# Fitting an antibody to a bacterial mRNA interferase

The starting design is an antibody Fv that sits across several strands and loops of a bacterial mRNA interferase, a protein that cuts messenger RNA.

The target sequence: MAVVAVQRFEVWLINLDPTQGSEINKTRPCVVLSPDEMNRYLRTVTIAALTSTRRDYPSRVDCTFQGKEGQVALDHIRSVDKTRLVRRLGVLSKATAQEVCDRLQEIFQY

The starting design: VH: EVQLQQSGAELVKPGASVKLSCTASGFTFSGFTLHWVKQRPEQGLEWIGRIVIRTGKTKYDPKFQGKATITADTSSNSAYLQLSSLTSEDTAVYYCSRDDWEDYLEYWGQGTLVTVSA VL: DIQMTQSPSSLSASLGGKVTITCKASQDVGYYVAWYQHKPGKGPRLLIHYLDLLEPGIPSRFSGSGSGRDYSFSISNLEPEDIATYYCLQYNELPTFGGGTKLEIK

Predicted complex (target, then binder):
Amino acid sequence: MAVVAVQRFEVWLINLDPTQGSEINKTRPCVVLSPDEMNRYLRTVTIAALTSTRRDYPSRVDCTFQGKEGQVALDHIRSVDKTRLVRRLGVLSKATAQEVCDRLQEIFQY
Amino acid sequence: EVQLQQSGAELVKPGASVKLSCTASGFTFSGFTLHWVKQRPEQGLEWIGRIVIRTGKTKYDPKFQGKATITADTSSNSAYLQLSSLTSEDTAVYYCSRDDWEDYLEYWGQGTLVTVSA
Amino acid sequence: DIQMTQSPSSLSASLGGKVTITCKASQDVGYYVAWYQHKPGKGPRLLIHYLDLLEPGIPSRFSGSGSGRDYSFSISNLEPEDIATYYCLQYNELPTFGGGTKLEIK
């Protein structure tokens, strides 16, 4: 299967199934979080789903993507094989991408 | 398994109100958005509105502002559609549906017939 | 609000044939188009979402396409079970349905 070209902060429809329990499932919009250095050489990418269900968590970043309001769910980060990527939808705005990175640093800071 | 079980058929008089229920099972109710859709006899589907269950926030098609009120109760895993000031144009089957992120309606209840008759 | 003008309102076709149903949007809705099958006494069944992605379990003889304001849905190799009313839905903004197409098979 051909290797899919993918870049950081692109939003893709990604097949998340199969899943267990409270994991976010189905084919849905997800943002690529992994840097392009990793995206070029690994068979996997690190992603977070976009969701319309709002939570007041530090791990949630408000976003509007293509007119749809929701959140980037950084509490549901996942590493997925590139074969799960179905179709590119677009790219997060610079402002949202910056906030995602700031929030990731806050979440993982020791 | 995802299920949306709707309340039974209603026969009501013009000018009255009715409250329909949709009870969910097989998923974490508070994590989703629930929609209501109207289908009049021999006519197509009309989207009424939706509620984000965790926050209680609603949106409505302008045609249903003042006609429809959507609520949810997480303790009973149920959403409700209240229709006020009923007229013959409110005679329809009403469906509840659960969306995925993008408001396309994947899972549907069986429908509730409301008949408005003098 | 975005309007979806669906045509035709009804059509008749032969078993094994192909039909095409169209929806014209009042503005560009991108990939945010779904198609539903509705049979009497049941809730609508989702066939296609995100313009052209088949739901699990839906046969590949169902297809969707389109861009800009013009969207199409096709059924090939028509079977008796395909007798139904079909609806487009845009969900780029507040969801709106097309008017429906009643399919009969002769």

Numbering runs sequentially along each chain. Every structure and binding outcome here is computed rather than measured.

Heavy-chain CDR3 lies in the middle of the site, where Trp101 rests on target Pro29, Leu50 to Ser52 and Lys68 to Gly70. Around it, heavy-chain Asp100, Asp103 and Glu106 form salt bridges with target Arg28, Lys68 and Lys26, respectively. On one flank, heavy-chain Gly31 and Arg54 meet the target's Thr53 and Arg55. On the other, the light chain covers target Leu13, Gln66, Lys68, Val86 and Arg87.

Each mutant is compared with its parent, the best design up to that point.

## 1. Would you predict a stronger or weaker binder from heavy-chain Gly31Asp/Phe32Tyr/Asp100Lys?

Far weaker, with no reliable docking predicted. In the parent, Gly31 makes a backbone hydrogen bond to target Thr53, and Phe32 only grazes that residue. Asp100Lys replaces the partner of target Arg28 with a like charge. That is a plausible cause, although three simultaneous mutations leave it unproven.

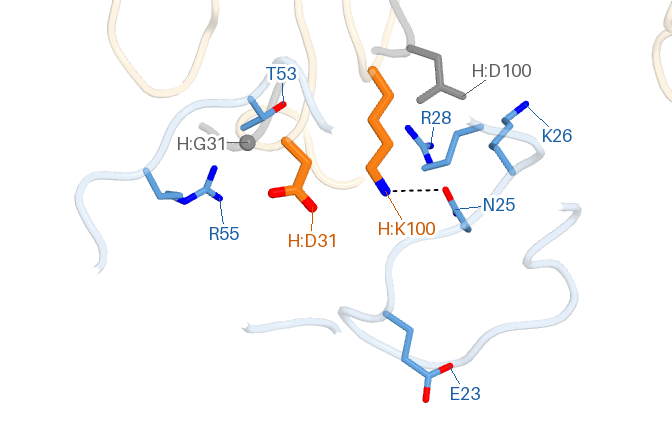
Heavy-chain Asp100Lys and Gly31Asp near target Lys26, Arg28, Thr53 and Arg55, with old side chains in gray, new ones in orange and target residues in blue. Dashes in these pictures mark polar contacts in a single prediction; the discussion ignores those that don't recur across predictions.

## 2. Does heavy-chain Trp101Ile/Glu106Gln make a better or a worse predicted binder?

A much worse one, which finds no convincing position on the target. Isoleucine is smaller than the broad tryptophan ring at the center of the site, and glutamine lacks the charge that pairs Glu106 with target Lys26. Their effects cannot be separated here.

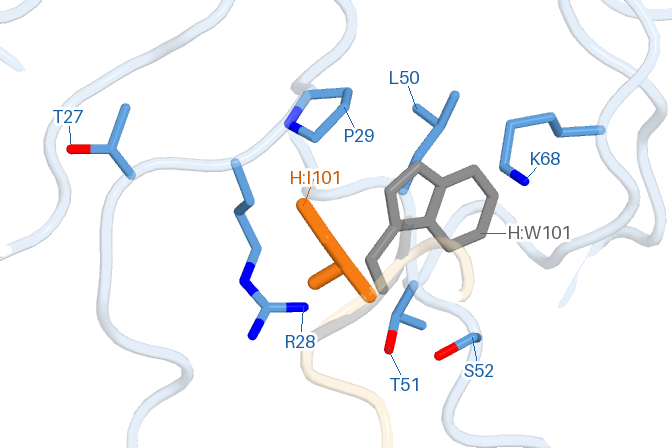
Heavy-chain Trp101Ile among target Pro29, Leu50, Thr51, Ser52 and Lys68.

## 3. What does light-chain Tyr50Ser/Asp52Gly do to modelled binding?

It weakens it greatly, leaving the docking uncertain. Both CDR2 residues hold target Arg87 in the parent: Tyr50 through a backbone hydrogen bond, Asp52 through a salt bridge. Tyr50 also lies against target Leu13. Removing ring and charge together probably leaves this strand with too little support.

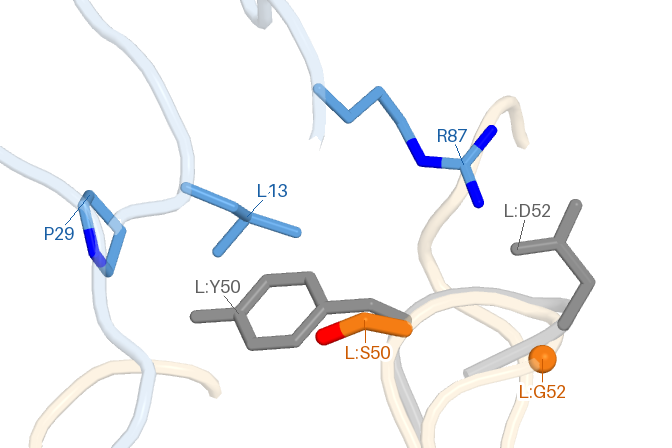
Light-chain Tyr50Ser/Asp52Gly with target Leu13, Pro29 and Arg87.

## 4. How is heavy-chain Ser30Pro/Phe32Trp with light-chain Asp52Gly predicted to compare with the parent?

It is far worse, with no dependable complex. Ser30 and Phe32 merely skim the target around Thr53, though proline and a larger ring could distort their CDR1 loop. The more evident loss is again the salt bridge from Asp52 to target Arg87.

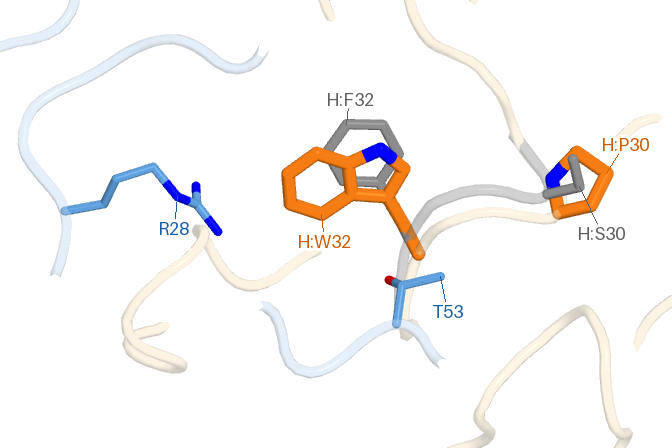
Heavy-chain Ser30Pro/Phe32Trp, laid onto the parent's pose, near target Arg28 and Thr53.

## 5. What would you expect from heavy-chain Gly31Ser/Asp100Tyr with light-chain Tyr31Gln?

Expect much weaker binding, and no settled pose. Serine adds a side chain where Gly31 bonds to target Thr53, and glutamine removes the light-chain ring lying on target Arg87. Tyrosine at heavy-chain 100 cannot form the salt bridge with target Arg28, which hints that losing this acid may be costly even without a charge reversal.

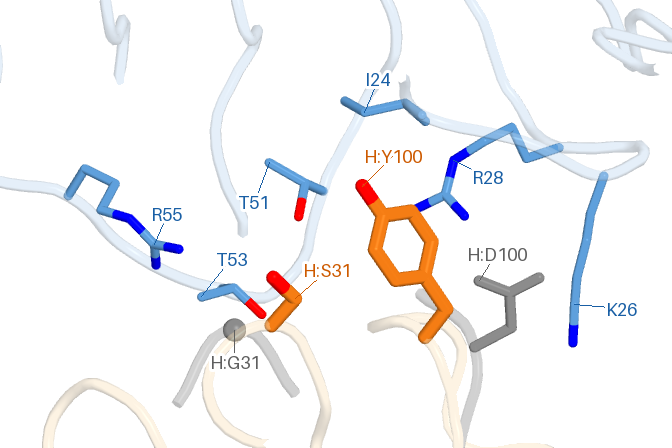
Heavy-chain Asp100Tyr and Gly31Ser, laid onto the parent's pose, near target Lys26, Arg28, Thr53 and Arg55.

## 6. Is heavy-chain Arg54Glu with light-chain Leu53Ala predicted to harm or help the complex?

It harms it badly, and no trustworthy pose emerges. Heavy-chain Arg54 sits against the like charge of target Arg55, so glutamate looks reasonable on paper. Alanine, meanwhile, trims the leucine that touches target Val86. Lost packing at either site may matter, but the contacts do not settle it.

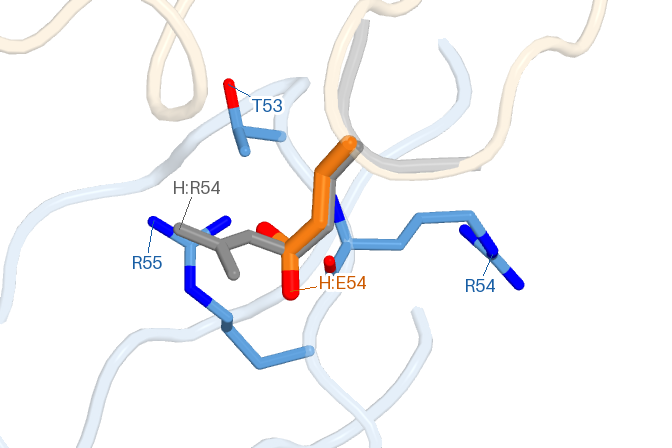
Heavy-chain Arg54Glu, laid onto the parent's pose, beside target Thr53, Arg54 and Arg55.

## 7. Would you call heavy-chain Arg54Tyr/Asp100Lys/Trp101Ile a stronger or weaker predicted binder?

Far weaker, without a credible docked position. Tyrosine removes the positive charge beside target Arg55, and isoleucine shrinks the central contact. Lysine again puts a positive charge where target Arg28 had an acidic partner, which could mask whatever the other two mutations do.

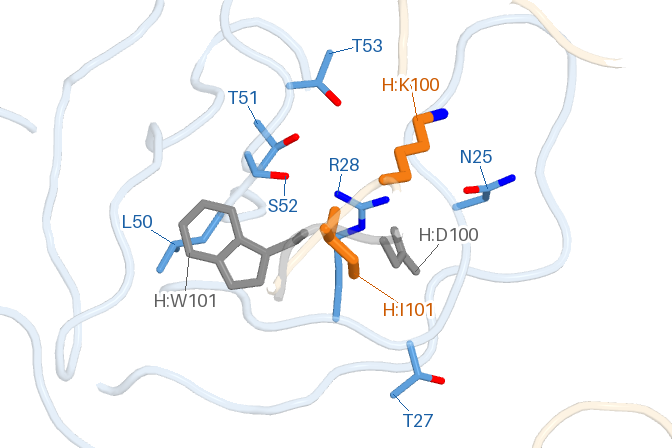
Heavy-chain Asp100Lys/Trp101Ile with target Arg28, Leu50, Thr51 and Ser52.

## 8. Does heavy-chain Tyr104Glu with light-chain Tyr50His give a better or a worse binder?

Neither: predicted binding is comparable, and the parent stays. Heavy-chain position 104 has no lasting contact with the target before or after. Histidine keeps both the packing on target Leu13 and the backbone hydrogen bond to target Arg87, so a smaller ring appears adequate here.

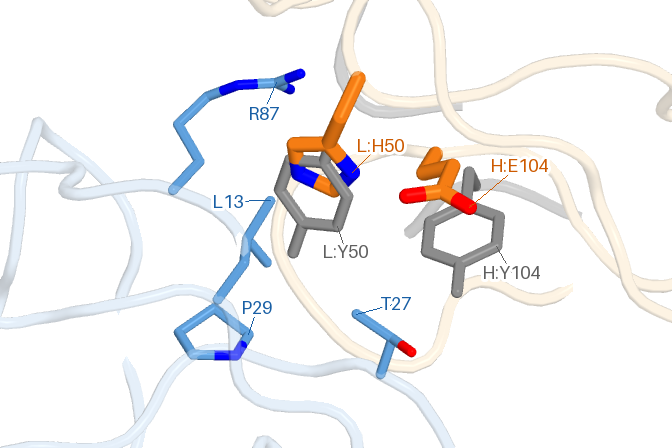
Light-chain Tyr50His and heavy-chain Tyr104Glu with target Leu13, Thr27, Pro29 and Arg87.

## 9. What follows for binding from heavy-chain Phe32Tyr alone?

Little change is predicted, and the mutation is not kept. Phenylalanine brushes target Thr53, while tyrosine brushes Ser52 as well, without its hydroxyl gaining a bond to the target. This makes Phe32Tyr an unlikely cause of the first mutant's collapse.

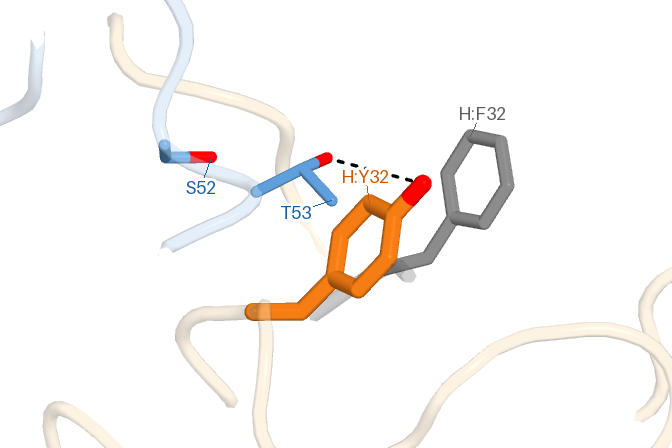
Heavy-chain Phe32Tyr beside target Ser52 and Thr53.

## 10. How is heavy-chain Arg54Ser with light-chain Tyr91Ser/Asn92Arg predicted to compare with the parent?

It is better, and becomes the new parent. Heavy-chain Ser54 gives up the like-charge contact with target Arg55 and hydrogen-bonds to target Arg54. Light-chain Ser91 retains the backbone bond to target Lys68, and Arg92, like the asparagine, only grazes target Gln66 and Lys68.

Elsewhere, heavy-chain Asp100 gains a salt bridge with target Lys26, while heavy-chain Glu102 loses its backbone bond to target Lys68. Relief of repulsion may contribute, but Arg54Glu also removed that repulsion in a mutant that fared badly, so the credit stays with the trio.

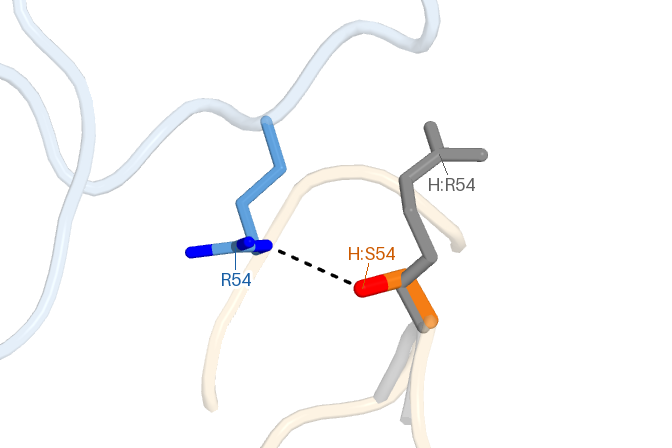
Heavy-chain Arg54Ser beside target Arg54, with the old binder laid onto the new pose.

## 11. What would you expect from heavy-chain Tyr107His?

Expect roughly unchanged binding, so the parent stands. Tyrosine only just reaches target Lys26, and histidine makes no consistent contact. There seems to be little to lose at this edge of the site.

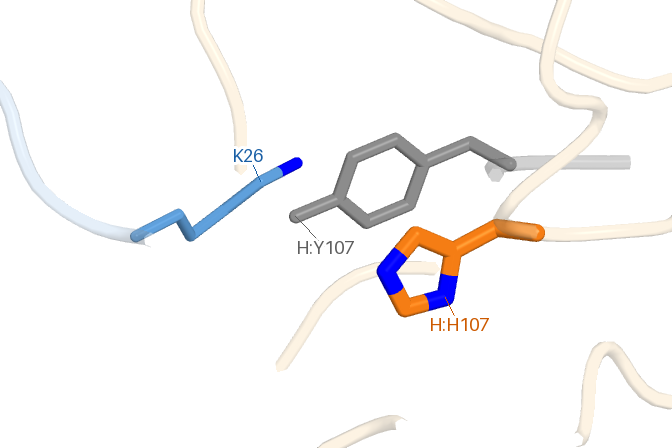
Heavy-chain Tyr107His near target Lys26.

## 12. Is light-chain Ser91Phe harmful or helpful?

Helpful, by prediction, and it is carried forward. This single mutation earns the credit, yet its own contact is unchanged: tyrosine, serine and phenylalanine all make the backbone hydrogen bond to target Lys68.

The differences lie elsewhere. Heavy-chain Glu102 regains its backbone bond to target Lys68, and light-chain Tyr50 trades target Pro29 for Leu89. The Glu102 bond was also present with tyrosine, suggesting that a ring at this CDR3 position helps brace the neighboring loops.

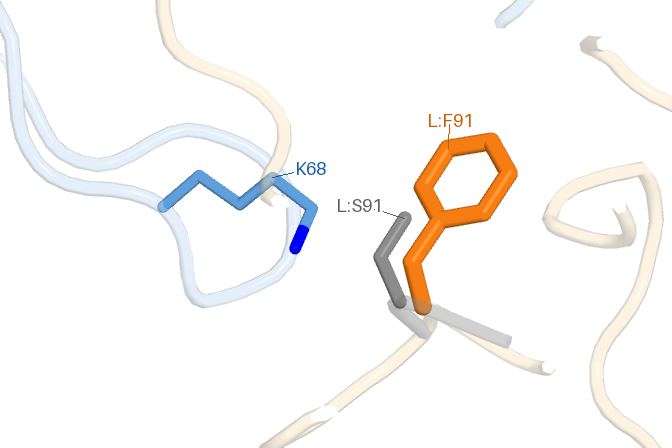
Light-chain Ser91Phe beside target Lys68.

## 13. Would you predict a stronger or weaker binder from heavy-chain Gly31Asp/Tyr104Ser?

Stronger, and both mutations join the parent. Asp31 keeps the backbone bond to target Thr53, packs against that residue and adds a salt bridge with target Arg55. Ser104 gives up a glancing contact with target Lys26.

Heavy-chain Ser30 now hydrogen-bonds to target Arg55, and heavy-chain Asp100 bonds to target Ser52, backbone to backbone. In exchange, Asp100 stops packing on target Lys26, and heavy-chain Asp103 loses its bridge to target Lys68. An acid beside this arginine-rich loop is the likeliest source of the gain, though Asp31 is never tested alone.

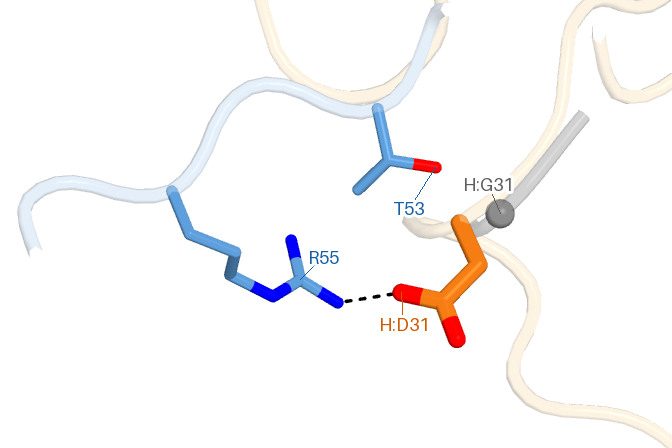
Heavy-chain Gly31Asp with target Thr53 and Arg55.

## 14. Does heavy-chain Ser30Trp/Glu102Gln make a better or a worse predicted binder?

Neither, and the parent is retained. Trp30 replaces a hydrogen bond to target Arg55 with packing against it. Gln102 loses the backbone bond and close contact with target Lys68, but heavy-chain Asp103 recovers its salt bridge to that lysine. The exchanges may simply balance.

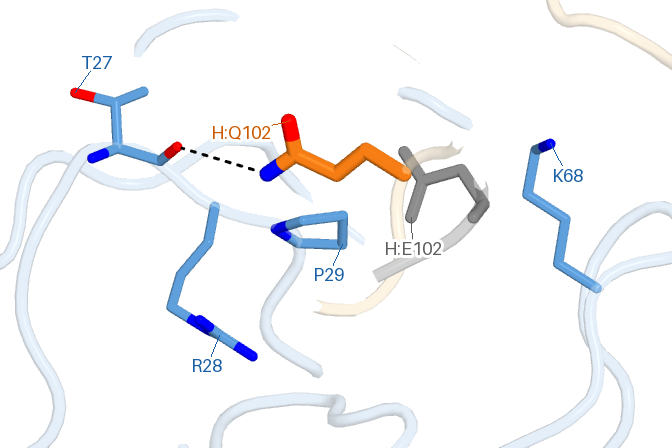
Heavy-chain Glu102Gln near target Arg28, Pro29 and Lys68.

## 15. What does heavy-chain Val52Leu/Ser54Tyr/Trp101Ile do to modelled binding?

It strengthens it, and this mutant takes over as parent. Leu52 only skims target Ser52 and Arg54. Tyr54 exchanges a hydrogen bond to the backbone of target Arg54 for packing on target Arg55, a natural partner for an aromatic ring. Ile101 leaves the tryptophan's patch at target Leu50 to Ser52 and Lys68, and settles against target Lys26 and Arg28, whose long aliphatic stems can suit a hydrophobic neighbor.

Heavy-chain Asp100 adds a backbone bond to target Arg28, heavy-chain Glu106 packs against target Lys26, and light-chain Tyr50 returns to target Pro29. Both earlier Trp101Ile mutants also lost an acid, at heavy-chain 100 or 106. Isoleucine may need those acids, or the other mutations acquired since.

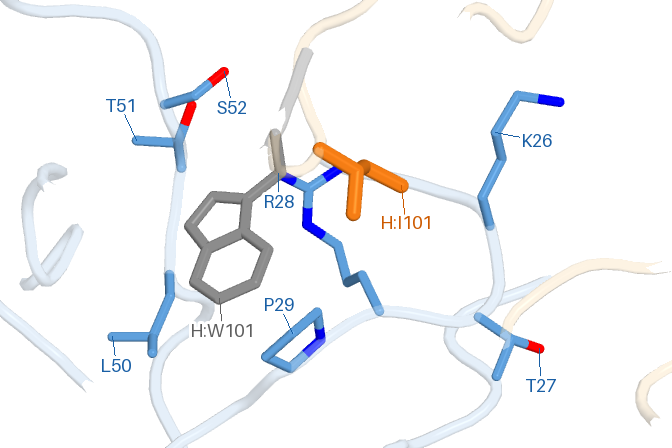
Heavy-chain Trp101Ile among target Lys26, Arg28, Leu50, Thr51 and Ser52.

## 16. How is heavy-chain Tyr54Arg with light-chain Tyr50His/Asp52Gly predicted to compare with the parent?

It is far worse. Heavy-chain Arg54 bonds to the backbone of target Arg54 in place of packing on Arg55. Light-chain His50 keeps target Leu13 but loses Pro29 and the bond to Arg87, while Gly52 forfeits the salt bridge to that arginine. Heavy-chain Ser30 and Asp31 also lose hydrogen bonds, despite a new bridge from heavy-chain Lys57 to target Glu69.

Histidine was tolerated earlier with Asp52 present, so suspicion falls on the missing acid and the restored positive charge.

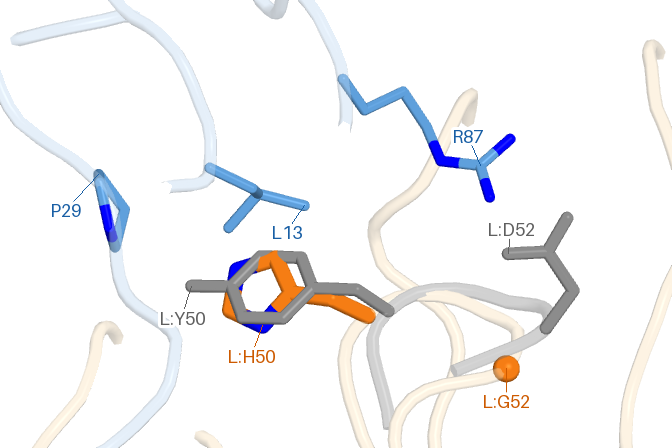
Light-chain Tyr50His/Asp52Gly with target Leu13, Pro29 and Arg87.

## 17. What would you expect from heavy-chain Arg98Tyr/Asp100Ile with light-chain Tyr32Gly?

Expect much weaker binding. Tyr98 loses only a faint contact with target Lys26. Ile100 keeps the backbone bonding to target Ser52 and packs on target Arg28 and Thr51, but the salt bridge and backbone bond to Arg28 disappear. Gly32 abandons both the hydrogen bond to target Gln66 and the packing on Lys68.

Heavy-chain Ile101 and Glu102 lose their packing too. New polar contacts with target Ser52, Asp56 and Glu69 apparently cannot make up for the loosened center.

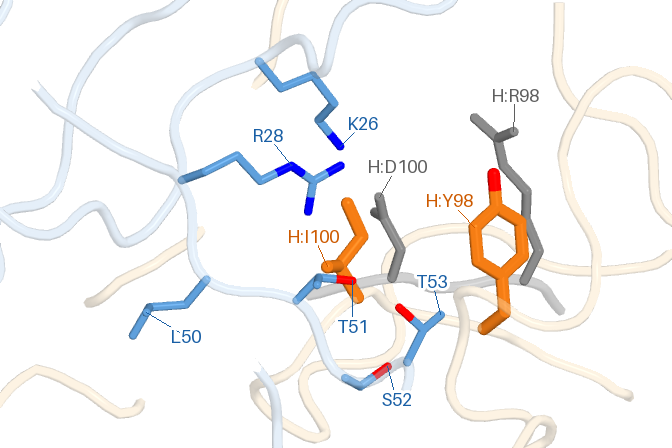
Heavy-chain Arg98Tyr/Asp100Ile with target Lys26, Arg28, Thr51 and Ser52.

## 18. Is heavy-chain Asp31Asn/Tyr54Ile with light-chain Tyr32Met predicted to harm or help the complex?

It harms it greatly, so the parent remains. Asn31 still holds target Thr53, but offers target Arg55 a hydrogen bond in place of a salt bridge. Ile54 packs on target Arg54 instead of Arg55, and heavy-chain Ser30 releases Arg55 too. Met32 touches target Gln66 but loses the tyrosine's hydrogen bond and its contact with Lys68.

Although salt bridges form to target Lys68 and Glu69, the weaker hold on Arg55 and the missing light-chain tyrosine may both count for more.

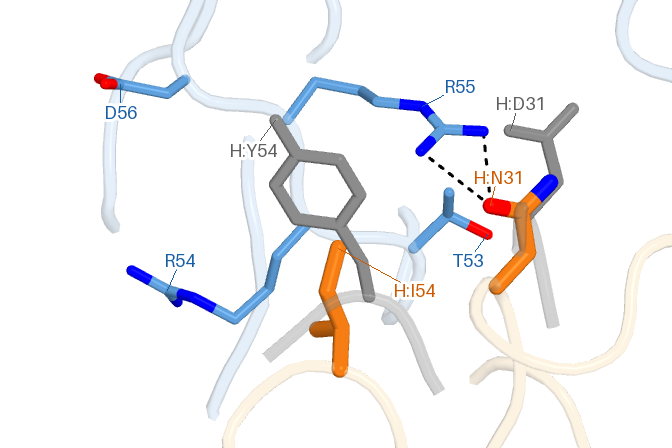
Heavy-chain Asp31Asn/Tyr54Ile with target Thr53, Arg54, Arg55 and Asp56.

## What this target wants from a binder

The best design overall is mutant 15, with a confidently modelled interface and far better predicted binding than the start. It carries heavy-chain Gly31Asp/Val52Leu/Arg54Tyr/Trp101Ile/Tyr104Ser and light-chain Tyr91Phe/Asn92Arg.

Its sequence: VH: EVQLQQSGAELVKPGASVKLSCTASGFTFSDFTLHWVKQRPEQGLEWIGRILIYTGKTKYDPKFQGKATITADTSSNSAYLQLSSLTSEDTAVYYCSRDDIEDSLEYWGQGTLVTVSA VL: DIQMTQSPSSLSASLGGKVTITCKASQDVGYYVAWYQHKPGKGPRLLIHYLDLLEPGIPSRFSGSGSGRDYSFSISNLEPEDIATYYCLQFRELPTFGGGTKLEIK

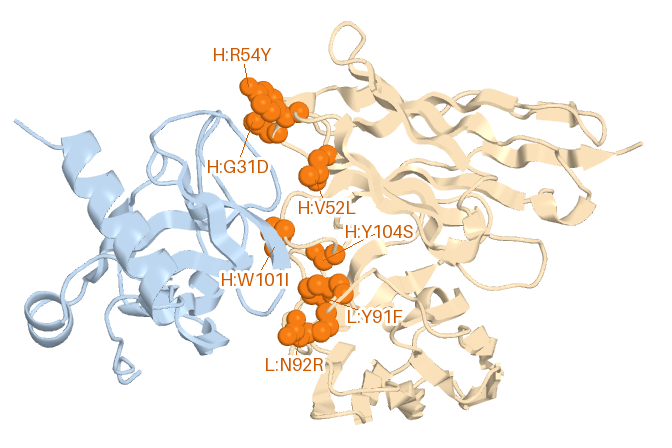
The final complex, with the target in pale blue, the binder in pale orange and side chains that differ from the start as orange spheres.

The site is rich in positive charge, and the predictions favor well-placed acids: heavy-chain Asp100 for target Arg28, light-chain Asp52 for target Arg87 and heavy-chain Asp31 for target Arg55. Every mutant that removes one of these fares far worse, though always alongside other mutations.

They also favor rings around those charges. Heavy-chain Tyr54 lies on target Arg55, light-chain Tyr31 on target Arg87 and Leu89, and light-chain Tyr50 on target Leu13 and Pro29. Light-chain Tyr32 both bonds to target Gln66 and packs on Lys68. At light-chain 91, phenylalanine beats serine, the only gain traced to a single mutation. Heavy-chain 101 is hydrophobic in every parent, with isoleucine serving when Asp100 and Glu106 remain in place.

Peripheral heavy-chain positions 32, 104 and 107 accept modest changes. The predictions argue against removing the anchoring acids, stripping the light-chain rings, or placing a positive charge at heavy-chain 54 or 100, opposite the target's arginines.